# A nanobody against the strand and loop surface of a Cu-Zn superoxide dismutase

This site on a Cu-Zn superoxide dismutase from Bacillaceae asks a binder to cover nonpolar surface without stranding the charges around it. Leucine and tyrosine side chains share a set of strands with a glutamate, next to a loop rich in arginine and lysine. Any polar group that loses water on binding needs a new partner.

Target sequence: MKYNKFLFLSTLIFVIGGCQLNDKDHPPISQTMENSKFSSDEAQEVVAEVRDPADKKSAQAIMHDIDGNVIGTVAFYQKDKSVLVEGLLQSGLTPGFHGFHIHENGMCDPYDPEGPFASAGGHYNPEDTSHPDHAGDMLPLYALEDGSAYLLAALDRFDAKQLAHENRSVIVHANPDNFANIPERYHSENSKQGGPDEETLKAGDAGGRIACGVIKTNVN

Starting nanobody (VHH) sequence: QVQLQESGGGLVQAGGSLRLSCAASGRTNLIVYMGWFRQAPGKEREFVATINLFVGITYYTDSVKGRFTISRDNAKNTVYLQMNSLKPDDTAVYYCAALQHLPDDLSGPEEYDYWGQGTQVTVSS

Folding the sequences together gives this model.
Amino acid sequence: MKYNKFLFLSTLIFVIGGCQLNDKDHPPISQTMENSKFSSDEAQEVVAEVRDPADKKSAQAIMHDIDGNVIGTVAFYQKDKSVLVEGLLQSGLTPGFHGFHIHENGMCDPYDPEGPFASAGGHYNPEDTSHPDHAGDMLPLYALEDGSAYLLAALDRFDAKQLAHENRSVIVHANPDNFANIPERYHSENSKQGGPDEETLKAGDAGGRIACGVIKTNVN
Amino acid sequence: QVQLQESGGGLVQAGGSLRLSCAASGRTNLIVYMGWFRQAPGKEREFVATINLFVGITYYTDSVKGRFTISRDNAKNTVYLQMNSLKPDDTAVYYCAALQHLPDDLSGPEEYDYWGQGTQVTVSS
Repeated sequence: MKYNKFLFLSTLIFVIGGCQLNDKDHPPISQTMENSKFSSDEAQEVVAEVRDPADKKSAQAIMHDIDGNVIGTVAFYQKDKSVLVEGLLQSGLTPGFHGFHIHENGMCDPYDPEGPFASAGGHYNPEDTSHPDHAGDMLPLYALEDGSAYLLAALDRFDAKQLAHENRSVIVHANPDNFANIPERYHSENSKQGGPDEETLKAGDAGGRIACGVIKTNVN
Repeated sequence: QVQLQESGGGLVQAGGSLRLSCAASGRTNLIVYMGWFRQAPGKEREFVATINLFVGITYYTDSVKGRFTISRDNAKNTVYLQMNSLKPDDTAVYYCAALQHLPDDLSGPEEYDYWGQGTQVTVSS
């Protein structure tokens, strides 16, 4: 039985320095790296356990823009202690970083009176925390000049089938996520207190919602 | 809308090496995985190897691990299969395949959207 690749890969790896030191009292860094227990065979097994070729999607969201066009897919592959999130957006994003979050309601109404996809509610937050510590707070997407984006990440804050059973959604935002990292020395126009305001604590000031997809099990 | 062109097949003696190439043309910016399948006479088409073109992670069927290496050159939209220590059982038509979606089964030929014409590899004993 294979060990948990999470612990093997992430937790035990030193930052291996790149400088070659020709010091007789210390072996060269290249020699130290060659003698490490992290062999090429172990590296290949770890990569295979990140995604097994036969793995099926545990859940997915078909992503729609505000005009109703399908622009991509976000797939969730449930592993023992993590979920592998794979996102492929084919078009429709302005170049650069976009906030990328799981939202509490599986409702993607582009015509909501409170703004496109307001029906999806706030970030998925079962532990009642603030951004960027919500369970649904993910890594941002980076869109290329042609409007496409790709993401592959492992997260341990949620269970893929639970998200689908609980009727959650995925949202792509117009702007970069600032992760609510606002020092006390800054103020918004609508707050007398320094630091992140209420809107920043909810969503990291990532702006409007430009794409949405309901998370469903991939049992079809 | 995507065209795949294989090259590099041929006849080789057991223990020898070959390098297959697959050049993609057309609408290549959304290809997620490119890889190789093979079909021996009288057998079903089987998965050999695939590579994620965005992050470079590779996958292999067990019978080729340690002997075959898949690699990419994204600037040329080309994927390579370096085949070392070839055995007579490696004799097959090798097909390049590509997909533009997030699949359920990377080893399943039905998941792949585009296919090359195939290139013959023959390993003599």

All structures and outcomes here come from computed predictions of the interface, not from measurements of affinity. Residues are numbered sequentially along each chain, rather than by an antibody scheme. Each variant is made from the best design so far and compared with it.

In the starting model, the nanobody's CDR1 lies against target L88, Q90 and E86, and CDR2 meets target Y150, R51 and P53. CDR3 spans the strands and the target loop that runs from R51 to K57.

## CDR3 over the strands

The mutation L102T is predicted to strengthen binding. The original leucine lies across target T73, A75, E86, G87 and L88, while its backbone forms a hydrogen bond with target K57. Threonine covers only A75 and E86, but keeps the backbone bond and adds one from its hydroxyl to K57, which may suit this charged border of the strands.

The nanobody also shifts, bringing its V32 against target Y150 and its D104 against K57. Hydrogen bonds from binder Y33 to target E86 and from binder D104 to target N218 are lost, so the net gain may reflect the whole rearrangement. L102T is carried forward.

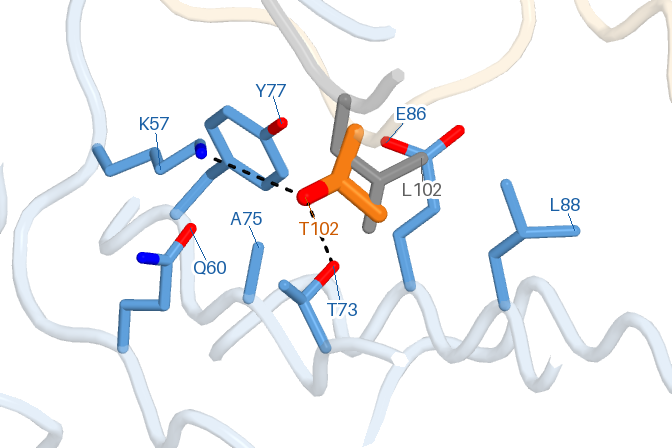
L102T near target K57, A75, E86 and L88, with the old side chain in gray, the new one in orange and target residues in blue. These views use one predicted model apiece and draw its polar contacts as dashes; the text goes by what most predictions agree on, which may be fewer bonds.

At the next position, P103N is predicted to weaken binding greatly. The proline backbone accepts a hydrogen bond from target Y77, whereas the asparagine variant cannot be placed reliably on the target. Asparagine has the same backbone carbonyl, so the likelier loss is the ring that restrains the shape of CDR3. Proline stays.

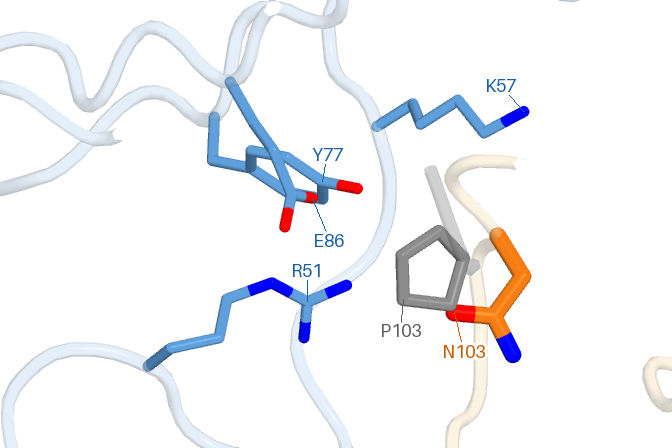
P103N with target R51, K57, Y77 and E86.

## The target loop and the adjoining strands

The variant Y59R/D105N/L106W is predicted to weaken binding sharply and is dropped. Binder Y59 and L106 both rest on target R51 and P53, with L106 also bonded to P53 from backbone to backbone, while binder D105 only grazes the loop. No dependable complex emerges after the change. Arginine could repel R51 and tryptophan could crowd P53, but the effects cannot be separated.

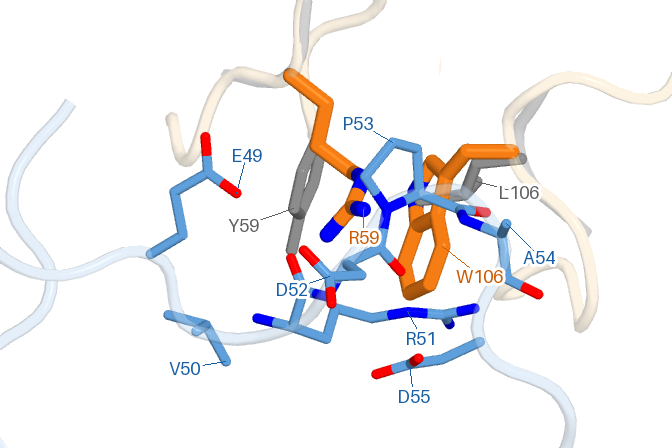
Y59R and L106W laid onto the earlier design's pose, beside target R51, D52 and P53.

With Q100V, predicted binding is essentially unchanged. Both glutamine and valine make only glancing contact with target L88 and Q90, which probably explains the tolerance at this CDR3 position. The pose moves and binder D104 regains its hydrogen bond to target N218, without a clear benefit. Q100 is retained.

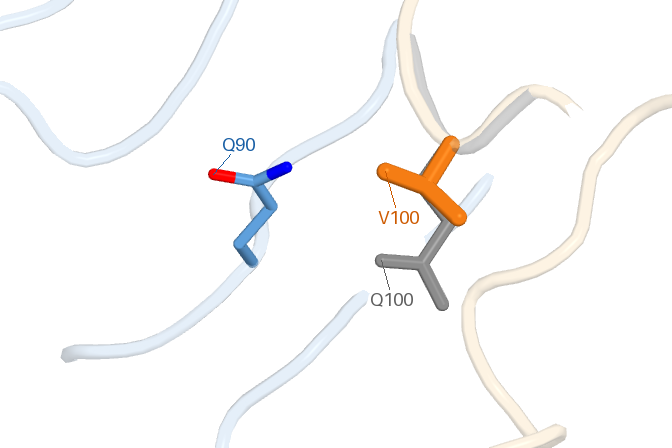
Q100V near target Q90, with the old binder laid onto the new pose.

Together, T102I/D105N are predicted to weaken binding. Isoleucine keeps the backbone bond to target K57 and lies against E86, G87 and L88, but has no hydroxyl for the side-chain bond to K57. Binder N105, like the aspartate it replaces, merely skims the target loop.

Elsewhere, binder Y33 recovers its bond to E86 and binder N52 settles against target Y150. However, binder V55 leaves target L152, and the backbone of binder D104 loses its bond to target R51. These losses may outweigh the gains, though neither mutation is tested alone. The L102T design remains the best so far.

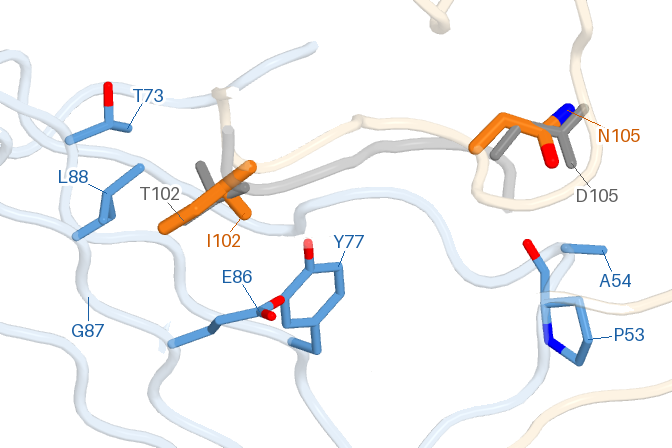
T102I/D105N with target P53, A54, E86, G87 and L88.

The pair D105N/S107N is predicted to strengthen binding. Two CDR3 positions that scarcely reached the target loop now engage it: N105 contacts target A54, and N107 lies against P53 and A54 and forms a main-chain hydrogen bond with P53. As the pose adjusts, binder I57 meets Q44 on a target helix, and binder D104 gives up its packing against K57.

Removing a negative charge near target D55 may ease the approach, and asparagine offers more contact surface than serine. The gain belongs to the pair, and both mutations join L102T in the best design so far.

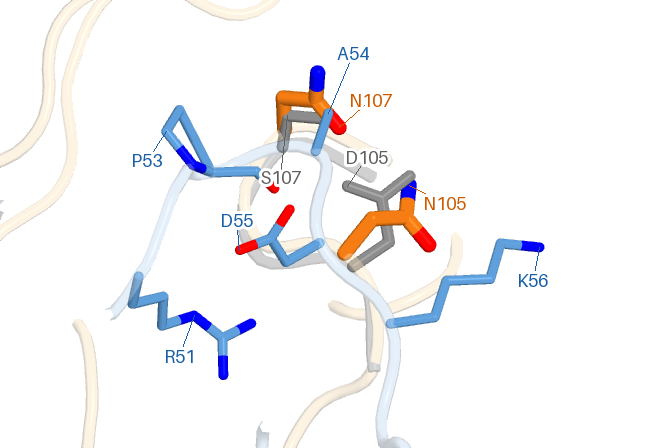
D105N/S107N along target R51, P53, A54, D55 and K56.

A large predicted weakening of binding follows from N105I/L106W. Before the change, binder N105 touches target A54, and L106 holds R51 and P53. Afterward, there is no reliable pose in which to trace contacts. Both variants containing L106W fare badly, suggesting that an indole is too bulky here, although each carries other mutations. Neither change is kept.

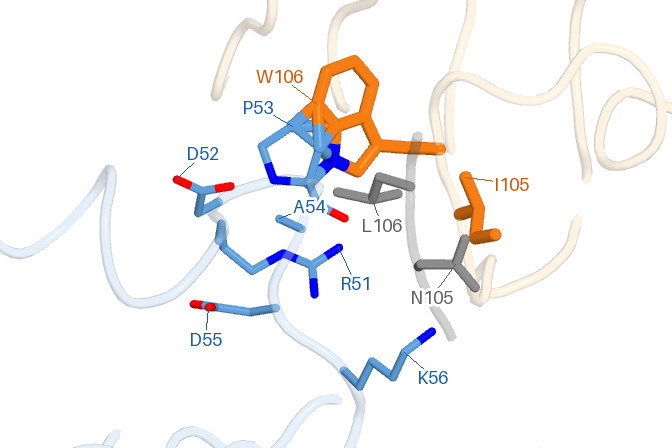
N105I/L106W beside the target loop from R51 to K56.

D104P/N107S is also predicted to weaken binding severely, and the model settles on no trustworthy arrangement. In the best design so far, binder D104 lies against target K56, bonds through its backbone to R51 and bonds through its side chain to the K57 backbone. Proline removes that carboxylate and restricts the main chain, while serine may give up the hold of N107 on target P53 and A54. Either could contribute, and both are discarded.

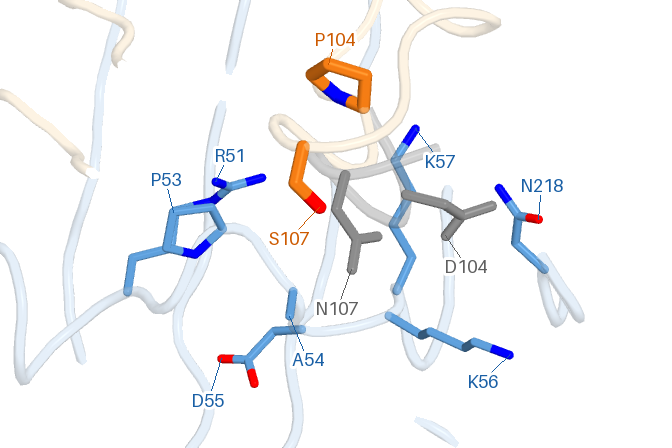
D104P/N107S with target R51, P53, A54, K56 and K57.

## The base and tip of CDR3

The conservative mutation L99I leaves predicted binding about the same. Neither side chain makes lasting contact with the target, and their similar size and hydrophobicity probably let either support the base of CDR3. A shift in pose returns binder D104 to packing against target K57, with no evident advantage. L99 is kept.

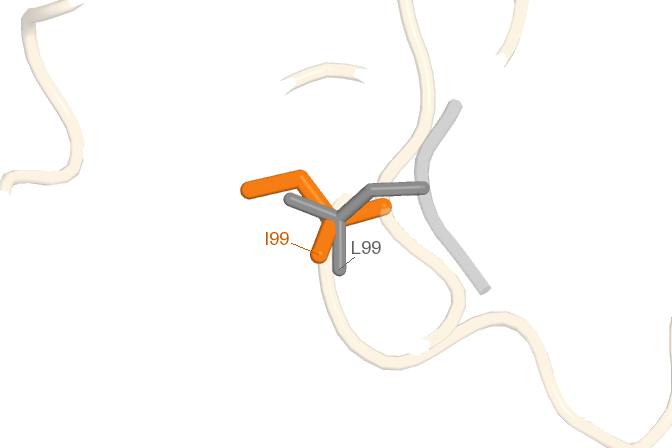
L99I, with no target residue close enough to be drawn.

On its own, D104L is predicted to weaken binding greatly and is not adopted. Leucine cannot reproduce the aspartate's side-chain hydrogen bond to the backbone of target K57, and it removes a negative charge beside K56 and K57. These polar interactions may matter in this sequence context, but the variant's placement is too uncertain to confirm that.

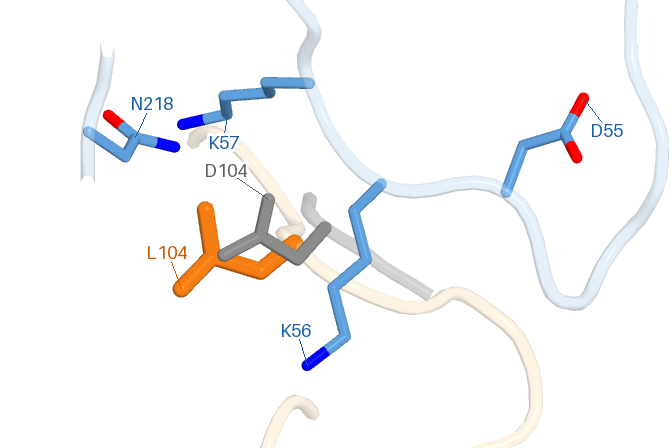
D104L laid onto the earlier design's pose, near target D55, K56, K57 and N218.

## CDR2 and CDR3 across the site

The combination F54I/Y59N/N105L is predicted to weaken binding by a wide margin. Binder I54 still touches target Y150, but without an aromatic ring, and N59 keeps contact with target P53 while losing R51. Binder L105 reaches beyond target A54 to D55 and K56, placing a nonpolar group among charges.

In the shifted pose, binder Y33 bonds to and packs against target E86, but binder I57 leaves Q44 and the D104 backbone releases R51. Loss of the two aromatic surfaces is a plausible cause, though not an isolated one. The variant is set aside.

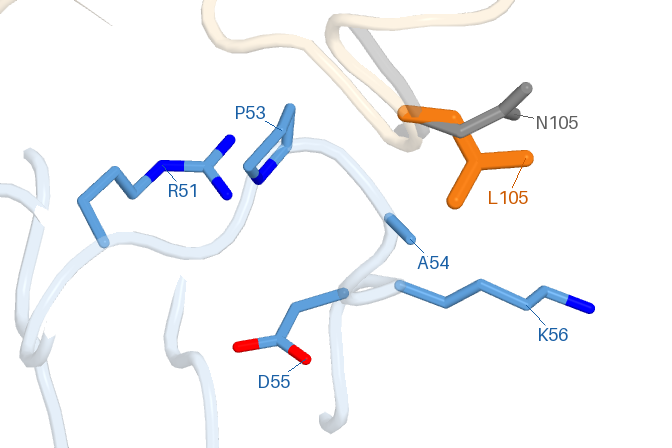
N105L with target R51, P53, A54, D55 and K56.

In CDR2, N52R alone is predicted to weaken binding drastically. The compact asparagine forms a hydrogen bond with target Y150, and the arginine variant yields no credible docking arrangement. A long, charged side chain probably cannot keep that geometry so close to the strands. N52 stays.

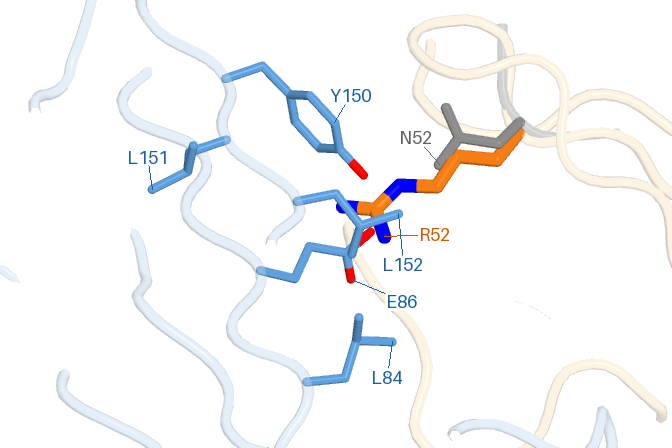
N52R laid onto the earlier design's pose, near target E86, Y150 and L152.

For F54W/P103M, the prediction is again much weaker binding, with no well-defined complex. The mutations disturb both the phenylalanine against target Y150 and the proline whose backbone bonds to target Y77. Given the result for P103N, losing proline may be enough, so the effect of tryptophan remains unresolved. Neither is carried forward.

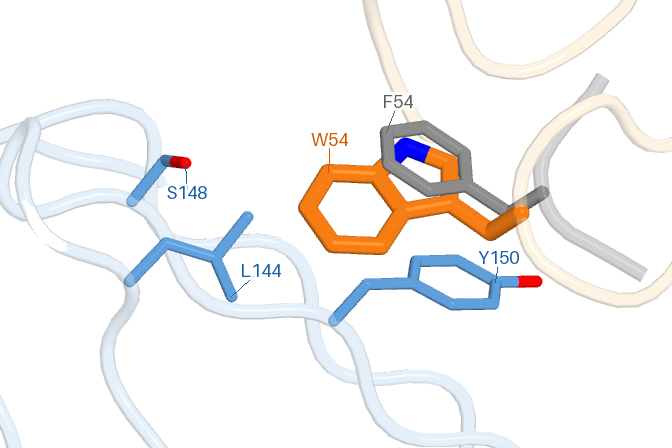
F54W beside target L144, S148 and Y150.

The variant L53Q/T102I/D104L is predicted to strengthen binding, and all three mutations are kept. Binder I102 trades the hydroxyl bond to target K57 and contact with A75 for packing across E86, G87 and L88, while retaining its backbone bond. Binder L104 loses the backbone bond to R51 but lies against target K56, K57 and V219, and now bonds to the K57 backbone through its own main chain. Its side chain may benefit from the valine and the hydrocarbon stems of the lysines.

As the pose shifts, binder Y33 bonds to target R51 and E86 and presses against E86, while binder V32 leaves L88. Binder position 53 has no persistent target contact before or after, so contacts do not explain its role. Because D104L alone and T102I with D105N are both unfavorable, the gain appears to depend on the combination.

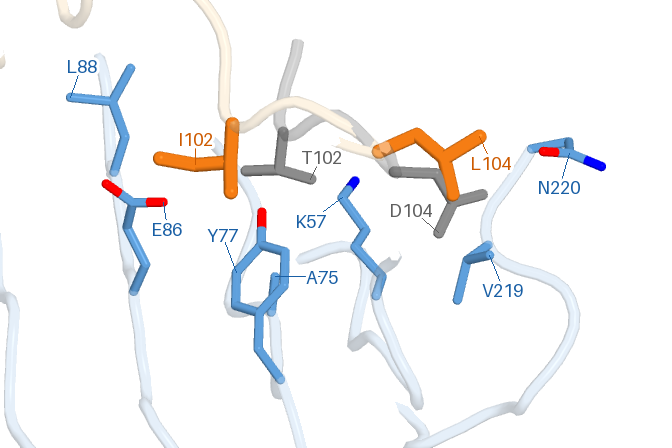
T102I and D104L with target K57, E86, L88 and V219.

## The whole interface

The best design overall carries L53Q/L102I/D104L/D105N/S107N relative to the start. It is predicted to bind far more strongly than the starting nanobody, and its interface is modelled with confidence.

Final sequence: QVQLQESGGGLVQAGGSLRLSCAASGRTNLIVYMGWFRQAPGKEREFVATINQFVGITYYTDSVKGRFTISRDNAKNTVYLQMNSLKPDDTAVYYCAALQHIPLNLNGPEEYDYWGQGTQVTVSS

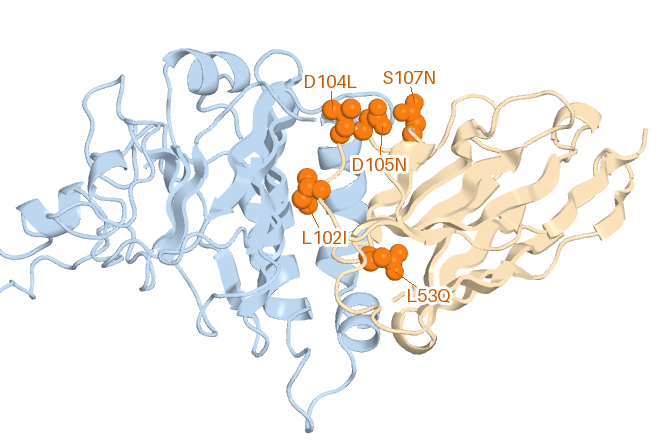
The whole final complex, with the target in pale blue, the binder in pale orange and side chains that differ from the start as orange spheres.

The predictions favor a CDR3 that holds this target through its backbone, with binder positions 102 and 104 bonded to target K57, 103 to Y77, and 106 and 107 to P53. The preferred side chains are proline at 103, leucine at 106 and, as a pair, neutral asparagines at 105 and 107. Positions 102 and 104 appear to depend on context: threonine and aspartate offer a polar solution, while isoleucine and leucine do better when introduced together with Q53.

Outside CDR3, the favored design keeps a compact hydrogen-bonding residue at 52 and an aromatic at 54 against target Y150, with tyrosine at 59 over R51 and P53. Binder Y33 bridges target R51 and E86, although its bond to E86 also appears in weaker variants.

The predictions argue against replacing binder P103, placing arginine at 52 or making D104L in isolation. Less directly, they discourage tryptophan at 106, proline at 104, nonpolar residues at 105 and loss of the ring at 59.